Refining a nanobody against a Phytophthora parasitica RxLR effector

The starting design is a 125-residue nanobody that rests all three of its binding loops, the CDRs, on a mostly helical face of an RxLR effector protein from Phytophthora parasitica.

Target sequence: MFSSSVSKAASKKYLRNSDIYDKMLPDNSKYLETLAVWKTQEYSIGKVERAMKKLDRDSDEITYITNGYKAFLESGNVRLK

Starting design: QVQLVESGGGVVQPGRSLRLSCAASGSSFIILNMGWYRQAPGKQRELVASIEGFGSYTNYADSVKGRFTISRDNSKNTMYLQMNSLKPEDTAVYYCYARTLQDLIRYGSDDYAYWGQGTQVTVSS

Predicted complex (target, then binder):
Amino acid sequence: MFSSSVSKAASKKYLRNSDIYDKMLPDNSKYLETLAVWKTQEYSIGKVERAMKKLDRDSDEITYITNGYKAFLESGNVRLK
Amino acid sequence: QVQLVESGGGVVQPGRSLRLSCAASGSSFIILNMGWYRQAPGKQRELVASIEGFGSYTNYADSVKGRFTISRDNSKNTMYLQMNSLKPEDTAVYYCYARTLQDLIRYGSDDYAYWGQGTQVTVSS
Repeated sequence: MFSSSVSKAASKKYLRNSDIYDKMLPDNSKYLETLAVWKTQEYSIGKVERAMKKLDRDSDEITYITNGYKAFLESGNVRLK
Repeated sequence: QVQLVESGGGVVQPGRSLRLSCAASGSSFIILNMGWYRQAPGKQRELVASIEGFGSYTNYADSVKGRFTISRDNSKNTMYLQMNSLKPEDTAVYYCYARTLQDLIRYGSDDYAYWGQGTQVTVSS
């Protein structure tokens, strides 16, 4: 069963791509840009975490990205208005 | 606000080892990348090593490759520089730096970093 706003299959396919994480980890600008995209798409922290676990990403990488996304969401105001 | 404190400097003979530490403290921060610069008397500050992507990516100056190893303990917000096979030309004040997610968000660029006060490393017989 799929939501009307974003299908589960589409979000799973997008987030289950290691290229996203490989590009954001070494590049602070890409890191910030990617977090902003996730906020706009309304992905939960849990959805991102589950996708990274499915990809067998290192636990330190998962912590870095999920903690960063949490802090980003808590900052409230993004440059993207 | 983030404060960085270096430790582990000292005076050692050529060929010996030292381990520098840089501990980050403060309220509500996520460290993006960290690294070490050094400055010898009369010289400009130069990059020694950096660690990015939560430890997945490291860079080294050519002069220290194979002798120095940068690492990070994310549970302690602490970075280390293991300096092996030390030479007199490694004598300098070593400064750590860090960049945070909060500053990246605030300024929209990674031009801003926090710096420690420095720790002296002297390699001489």

Residues are numbered sequentially along each chain, not by an antibody scheme. In CDR1, I30 lies against target N67, L32 meets target N28, Y31 and Y64, and N33 hydrogen-bonds to target N28. In CDR2, F54 covers target D60 and Y64, while Y57 covers target L25 and P26. CDR3 places L101 on target Y31 and G68, L104 on target N28 and L32, I105 on target F72, and D110 on target N28.

Every structure here, and the effect of every substitution, is computed rather than measured. Each step alters the binder, starting from the running best.

The first step changes L to V at position 32 and I to V at position 105. Following these substitutions, the complex shows impaired predicted binding. The model no longer places the nanobody reliably. Each valine is a carbon shorter than the residue it replaces, so reach toward target Y31, Y64 or F72 may suffer. The starting design stays.

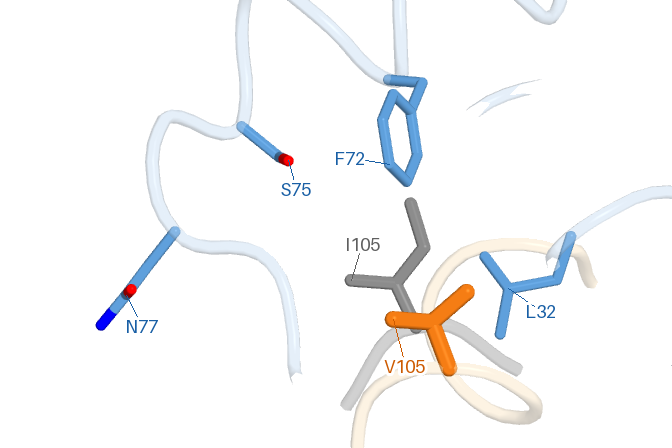
I to V at position 105, overlaid on the earlier pose near target L32 and F72, with the old side chain gray, the new one orange and target residues blue. Each close-up shows one of several predicted models, with close polar atoms joined by dashes; a bond that most other predictions lack is treated as absent in the text.

Next come Y to F at position 57 and L to I at position 101. If they go ahead, the running best is predicted to be roughly matched. The pose shifts: F57 leaves target L25 and only grazes P26, while I101 trades target Y31 for L32 and F72. The binder's I30 and G53 gain contacts, but its L104 and D110 stop packing on target N28. Gains and losses plausibly cancel, and neither substitution is kept.

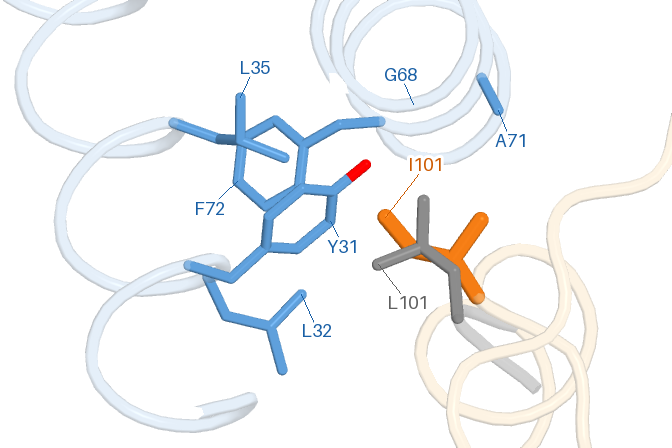
L to I at position 101, with target Y31, L32, G68 and F72.

Predicted binding after G to F at position 53 is worse than that of the running best, so glycine stays. It only brushes target L25 and Y64, and with phenylalanine no dependable pose emerges. A large ring may not fit this part of CDR2.

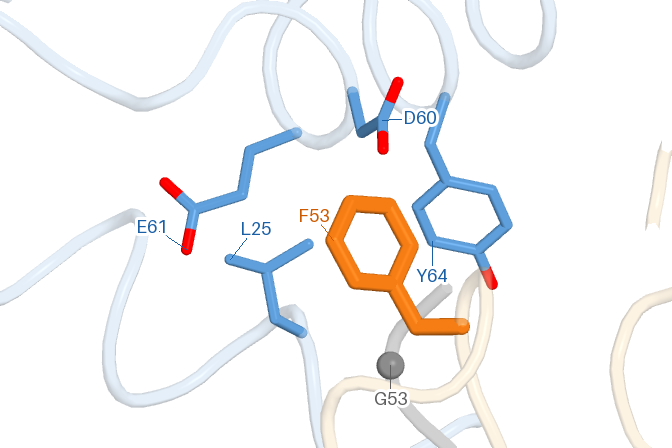
G to F at position 53, with target L25, D60, E61 and Y64.

Against the target, E to K at position 52 with F to I at position 54 makes for a better predicted binder. The glutamate hardly reached target P26, whereas lysine packs on it and hydrogen-bonds to target N28, using both its long carbon stem and its amino tip. I54 retains target D60 and Y64 and adds L25 and E61. These gains seem to outweigh the loss of binder L32's contact with target Y64 and binder N33's bond to target N28. Both substitutions carry forward.

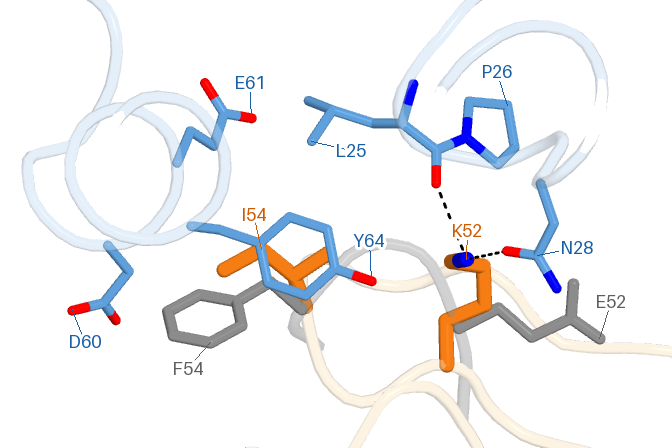
F to I at position 54 and E to K at position 52, with target L25, P26, N28, D60, E61 and Y64.

Following L to Y at position 101 and S to F at position 109, the complex shows greatly impaired predicted binding. L101 had been lying against target Y31 and Y64, S109 had no lasting contact, and the variant finds no convincing pose. Either new ring could be crowding CDR3. Both are dropped.

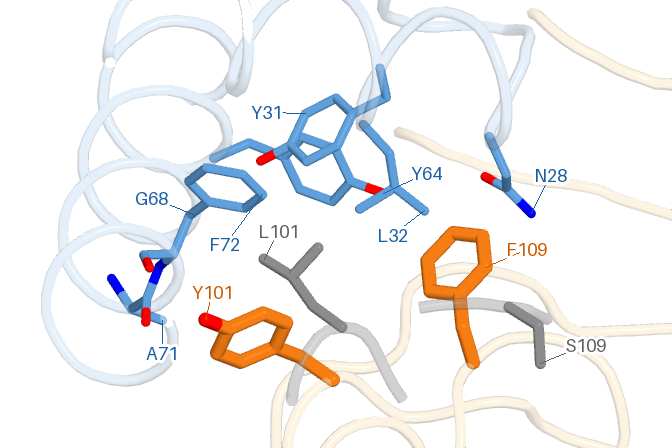
L to Y at position 101 and S to F at position 109, overlaid on the earlier pose with target N28, Y31, L32 and Y64.

If I to P at position 30 and I to F at position 54 go ahead, the running best is expected to remain the better binder. P30 touches target A71 in place of Y64 and N67, while F54 meets the same residues as I54. The lost CDR1 packing is a possible cause, though the ring's fit may also matter. Both isoleucines stay.

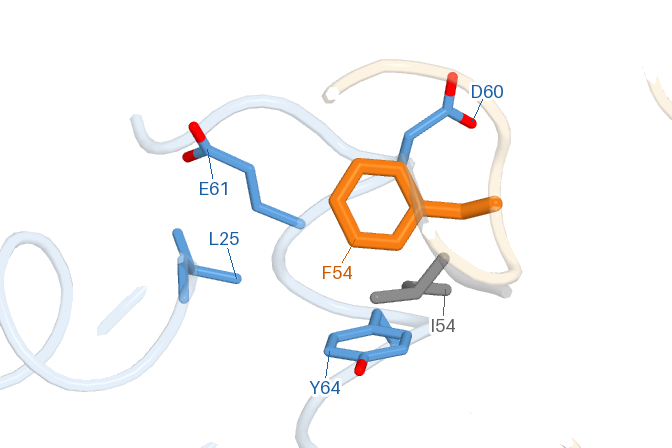
I to F at position 54, with the old binder overlaid on the new pose beside target L25, D60, E61 and Y64.

Predicted binding after I to L at position 54 is worse than that of the running best. Leucine holds target D60, E61 and Y64 but lets go of L25, although binder N33 regains its bond to target N28. The two side chains are isomers, so this isolated change suggests that shape matters, with isoleucine's branch near the backbone fitting better. I54 is retained.

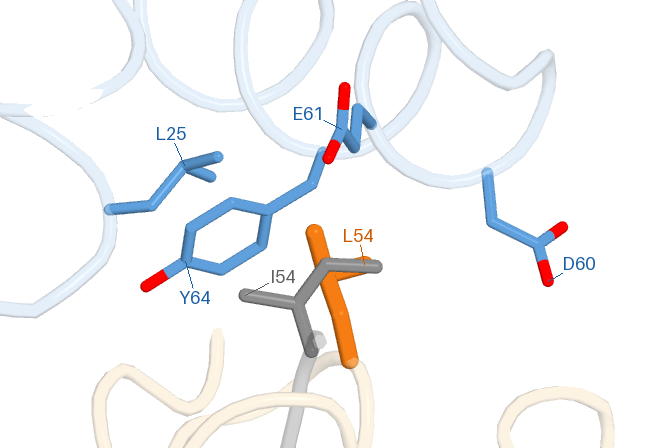
I to L at position 54, with target L25, D60, E61 and Y64.

Against the target, L to G at position 32 with R to V at position 99 makes for a better predicted binder. Position 32 gives up its packing on target N28 and merely skims Y64, and neither residue at 99 holds a contact. Binder N33, however, bonds to target N28 again. Removing bulk may let the loops settle, though either substitution could be responsible. Both are kept.

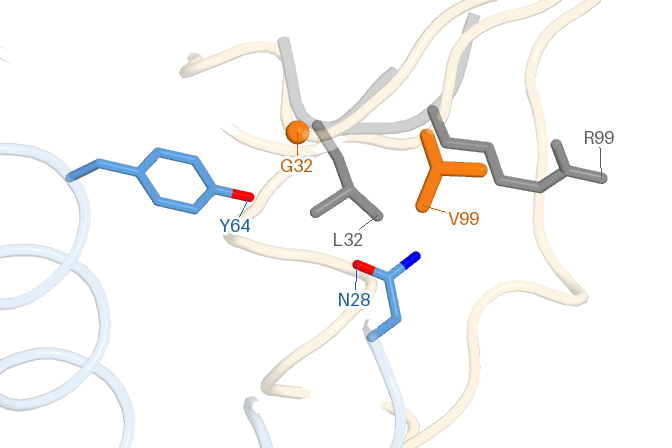
L to G at position 32 and R to V at position 99, with target N28 and Y64.

Following G to V at position 53, the complex shows improved predicted binding, and valine joins the running best. Neither residue touches the target consistently, but binder L104 now packs on target Y31. The benefit is probably indirect: a compact branched residue may steady CDR2 without demanding the room that phenylalanine would.

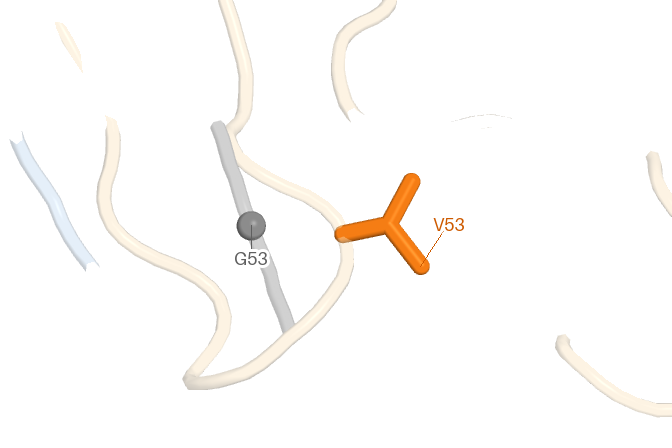
G to V at position 53, with the old binder overlaid on the new pose and no target residue near enough to draw.

If S to T at position 28 goes ahead, the running best is expected to be about matched. Neither side chain engages the target, so the added methyl group apparently has little to act on. Serine stays.

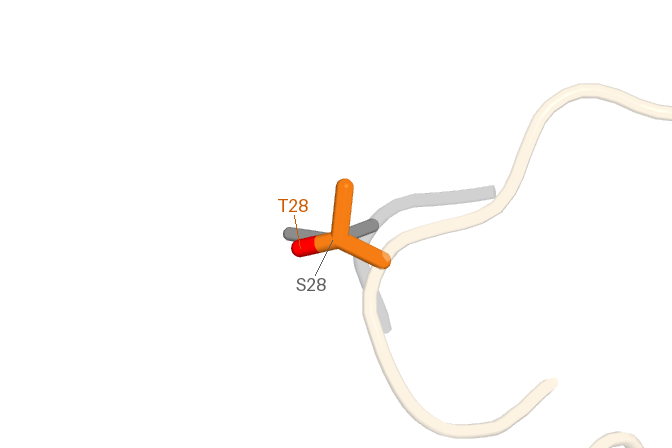
S to T at position 28, with no target residue near enough to draw.

Predicted binding after K to R at position 52 and I to T at position 105 is far worse than that of the running best. R52 preserves lysine's contacts and adds packing and a backbone hydrogen bond at target L25. T105 still meets target G68, A71 and F72, and gains a backbone bond to N77. Only binder I30's contact with target Y64 disappears, so the contacts explain the drop poorly. A hydroxyl may be costly on that nonpolar patch, but arginine cannot be cleared. Neither is kept.

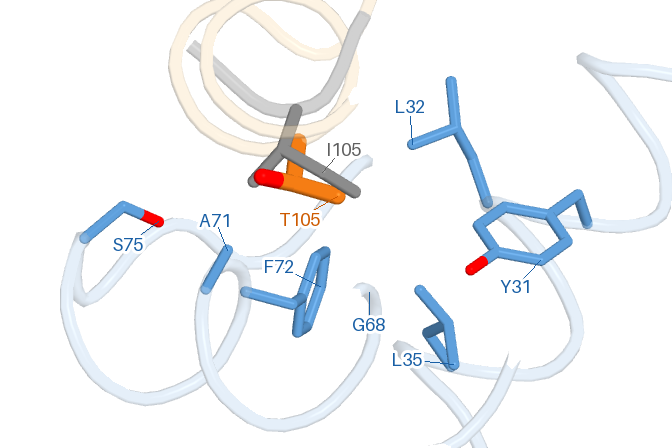
I to T at position 105, with target G68, A71 and F72.

Against the target, S to P at position 109 makes for a worse predicted binder. Serine only grazed target L32, and proline packs on both L32 and N28. Yet neighboring binder D110 loses its hydrogen bond and packing with target N28. The rigid ring may bend the loop and sacrifice a more useful interaction. Serine remains.

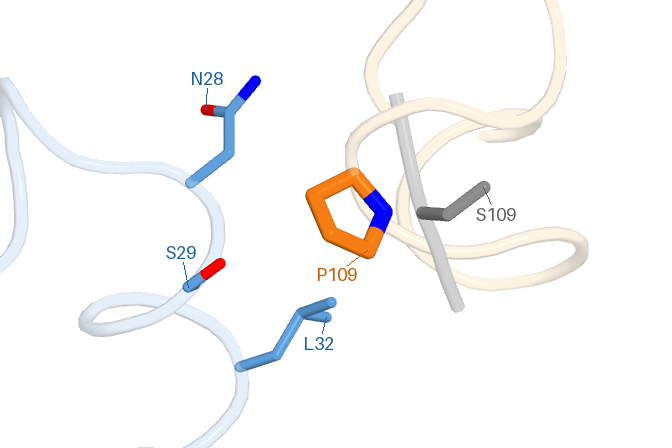
S to P at position 109, with target N28, S29 and L32.

Following G to S at position 32 and L to F at position 104, the complex shows greatly impaired predicted binding. S32 packs on and hydrogen-bonds to target Y64, and F104 keeps leucine's partners, target N28, Y31 and L32. Binder I105 gains target Y31, but binder N33 loses its bond to target N28 and D110 its packing there. Added bulk may disturb the arrangement around that asparagine. Both are discarded.

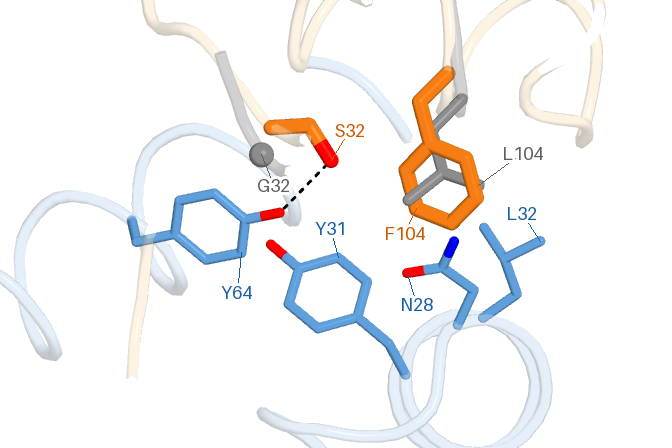
L to F at position 104 and G to S at position 32, with target N28, Y31, L32 and Y64.

If S to G at position 56 and G to L at position 108 go ahead, the running best is predicted to be outperformed. Position 56 has no stable contact either way. G108 scarcely reached target L32, whereas leucine packs on target F72 and N77, extending the interface toward a loop. Binder K52 also gains a bond to the backbone of target L25. Covering the aromatic ring is an attractive explanation, but G56 may contribute by relaxing CDR2. Both carry forward.

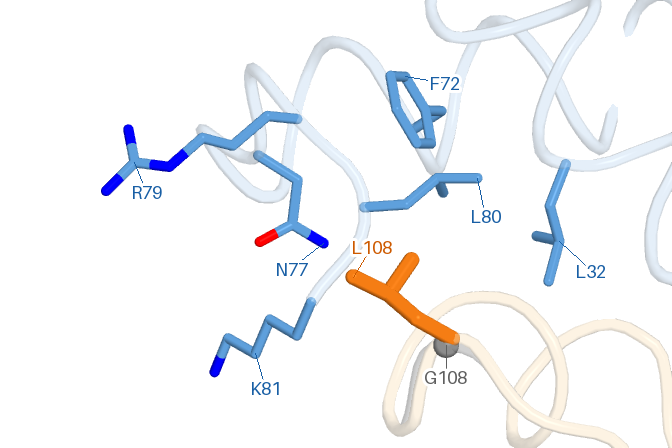
G to L at position 108, with target L32, F72, N77 and R79.

Predicted binding after K to H at position 52 and L to F at position 104 is far worse than that of the running best. The shorter histidine keeps the backbone bond to target L25 but loses P26 and N28. F104 retains leucine's partners, yet binder N33 and D110 again lose contacts with target N28. Binder L108 slides from target F72 to L32, and binder I54 and I105 add packing. A weakened hold on N28 is a likely factor, and both substitutions are dropped.

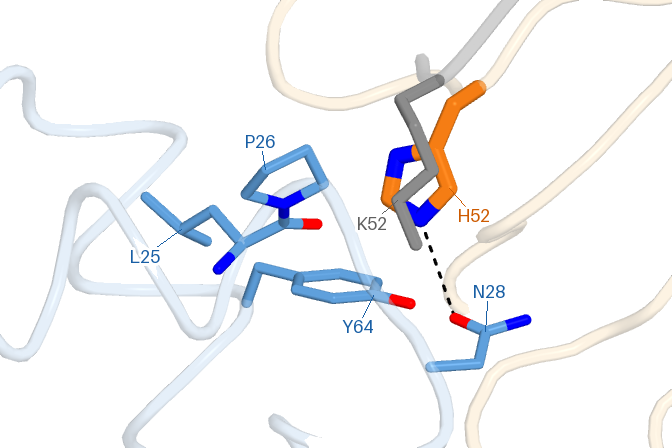
K to H at position 52, with target L25, P26, N28 and Y64.

Against the target, G to S at position 32 with L to P at position 104 makes for a far worse predicted binder, and neither is kept. No trustworthy pose results. Proline could distort CDR3 and remove leucine's cover of target N28, Y31 and L32, though the serine may share the blame.

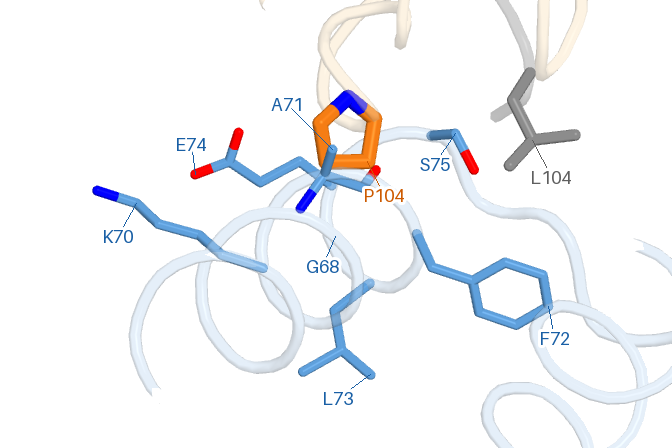
L to P at position 104, overlaid on the earlier pose with target G68, A71 and F72.

Following G to L at position 32 and L to G at position 108, the complex shows greatly impaired predicted binding. Binder L32 packs on target Y64, but binder I30 loses that tyrosine, and L101 loses both it and target N67. G108 abandons target F72 and N77. Leucine at 32 may displace its neighbors while glycine at 108 leaves a useful surface bare. The running best stands.

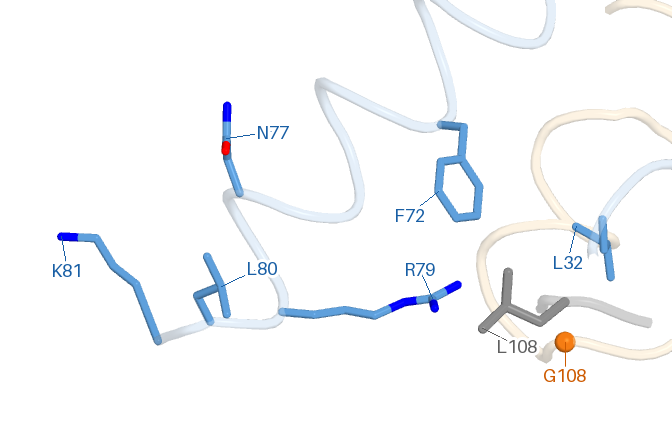
L to G at position 108, with target L32, F72, N77 and R79.

The overall best is the design formed when G56 and L108 were added. It also carries G32, K52, V53, I54 and V99, has a confidently modelled interface, and is predicted to bind far better than the start.

Final design: QVQLVESGGGVVQPGRSLRLSCAASGSSFIIGNMGWYRQAPGKQRELVASIKVIGGYTNYADSVKGRFTISRDNSKNTMYLQMNSLKPEDTAVYYCYAVTLQDLIRYLSDDYAYWGQGTQVTVSS

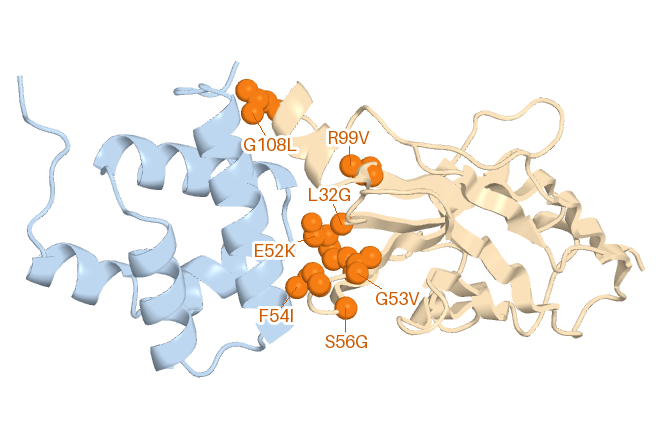
The final complex, with the target pale blue, the binder pale orange and side chains that differ from the start as orange spheres.

The predictions favor aliphatic side chains across this target's helices: binder I30 on target Y64 and N67, I54 on D60, E61 and Y64, L101 and L104 around Y31, and I105 and L108 around F72. Binder Y57 covers target L25 and P26. They also favor hydrogen bonds to target N28 from binder N33, K52 and D110, supported by glycine at 32 and valine at 53.

They disfavor phenylalanine at 53, leucine at 54 and proline at 109, each tried alone. Paired substitutions suggest, less firmly, avoiding rings at 101 and 104, a smaller or polar residue at 105, and replacements for K52 or G32. Above all, be wary of new contacts that come at the expense of those around target N28.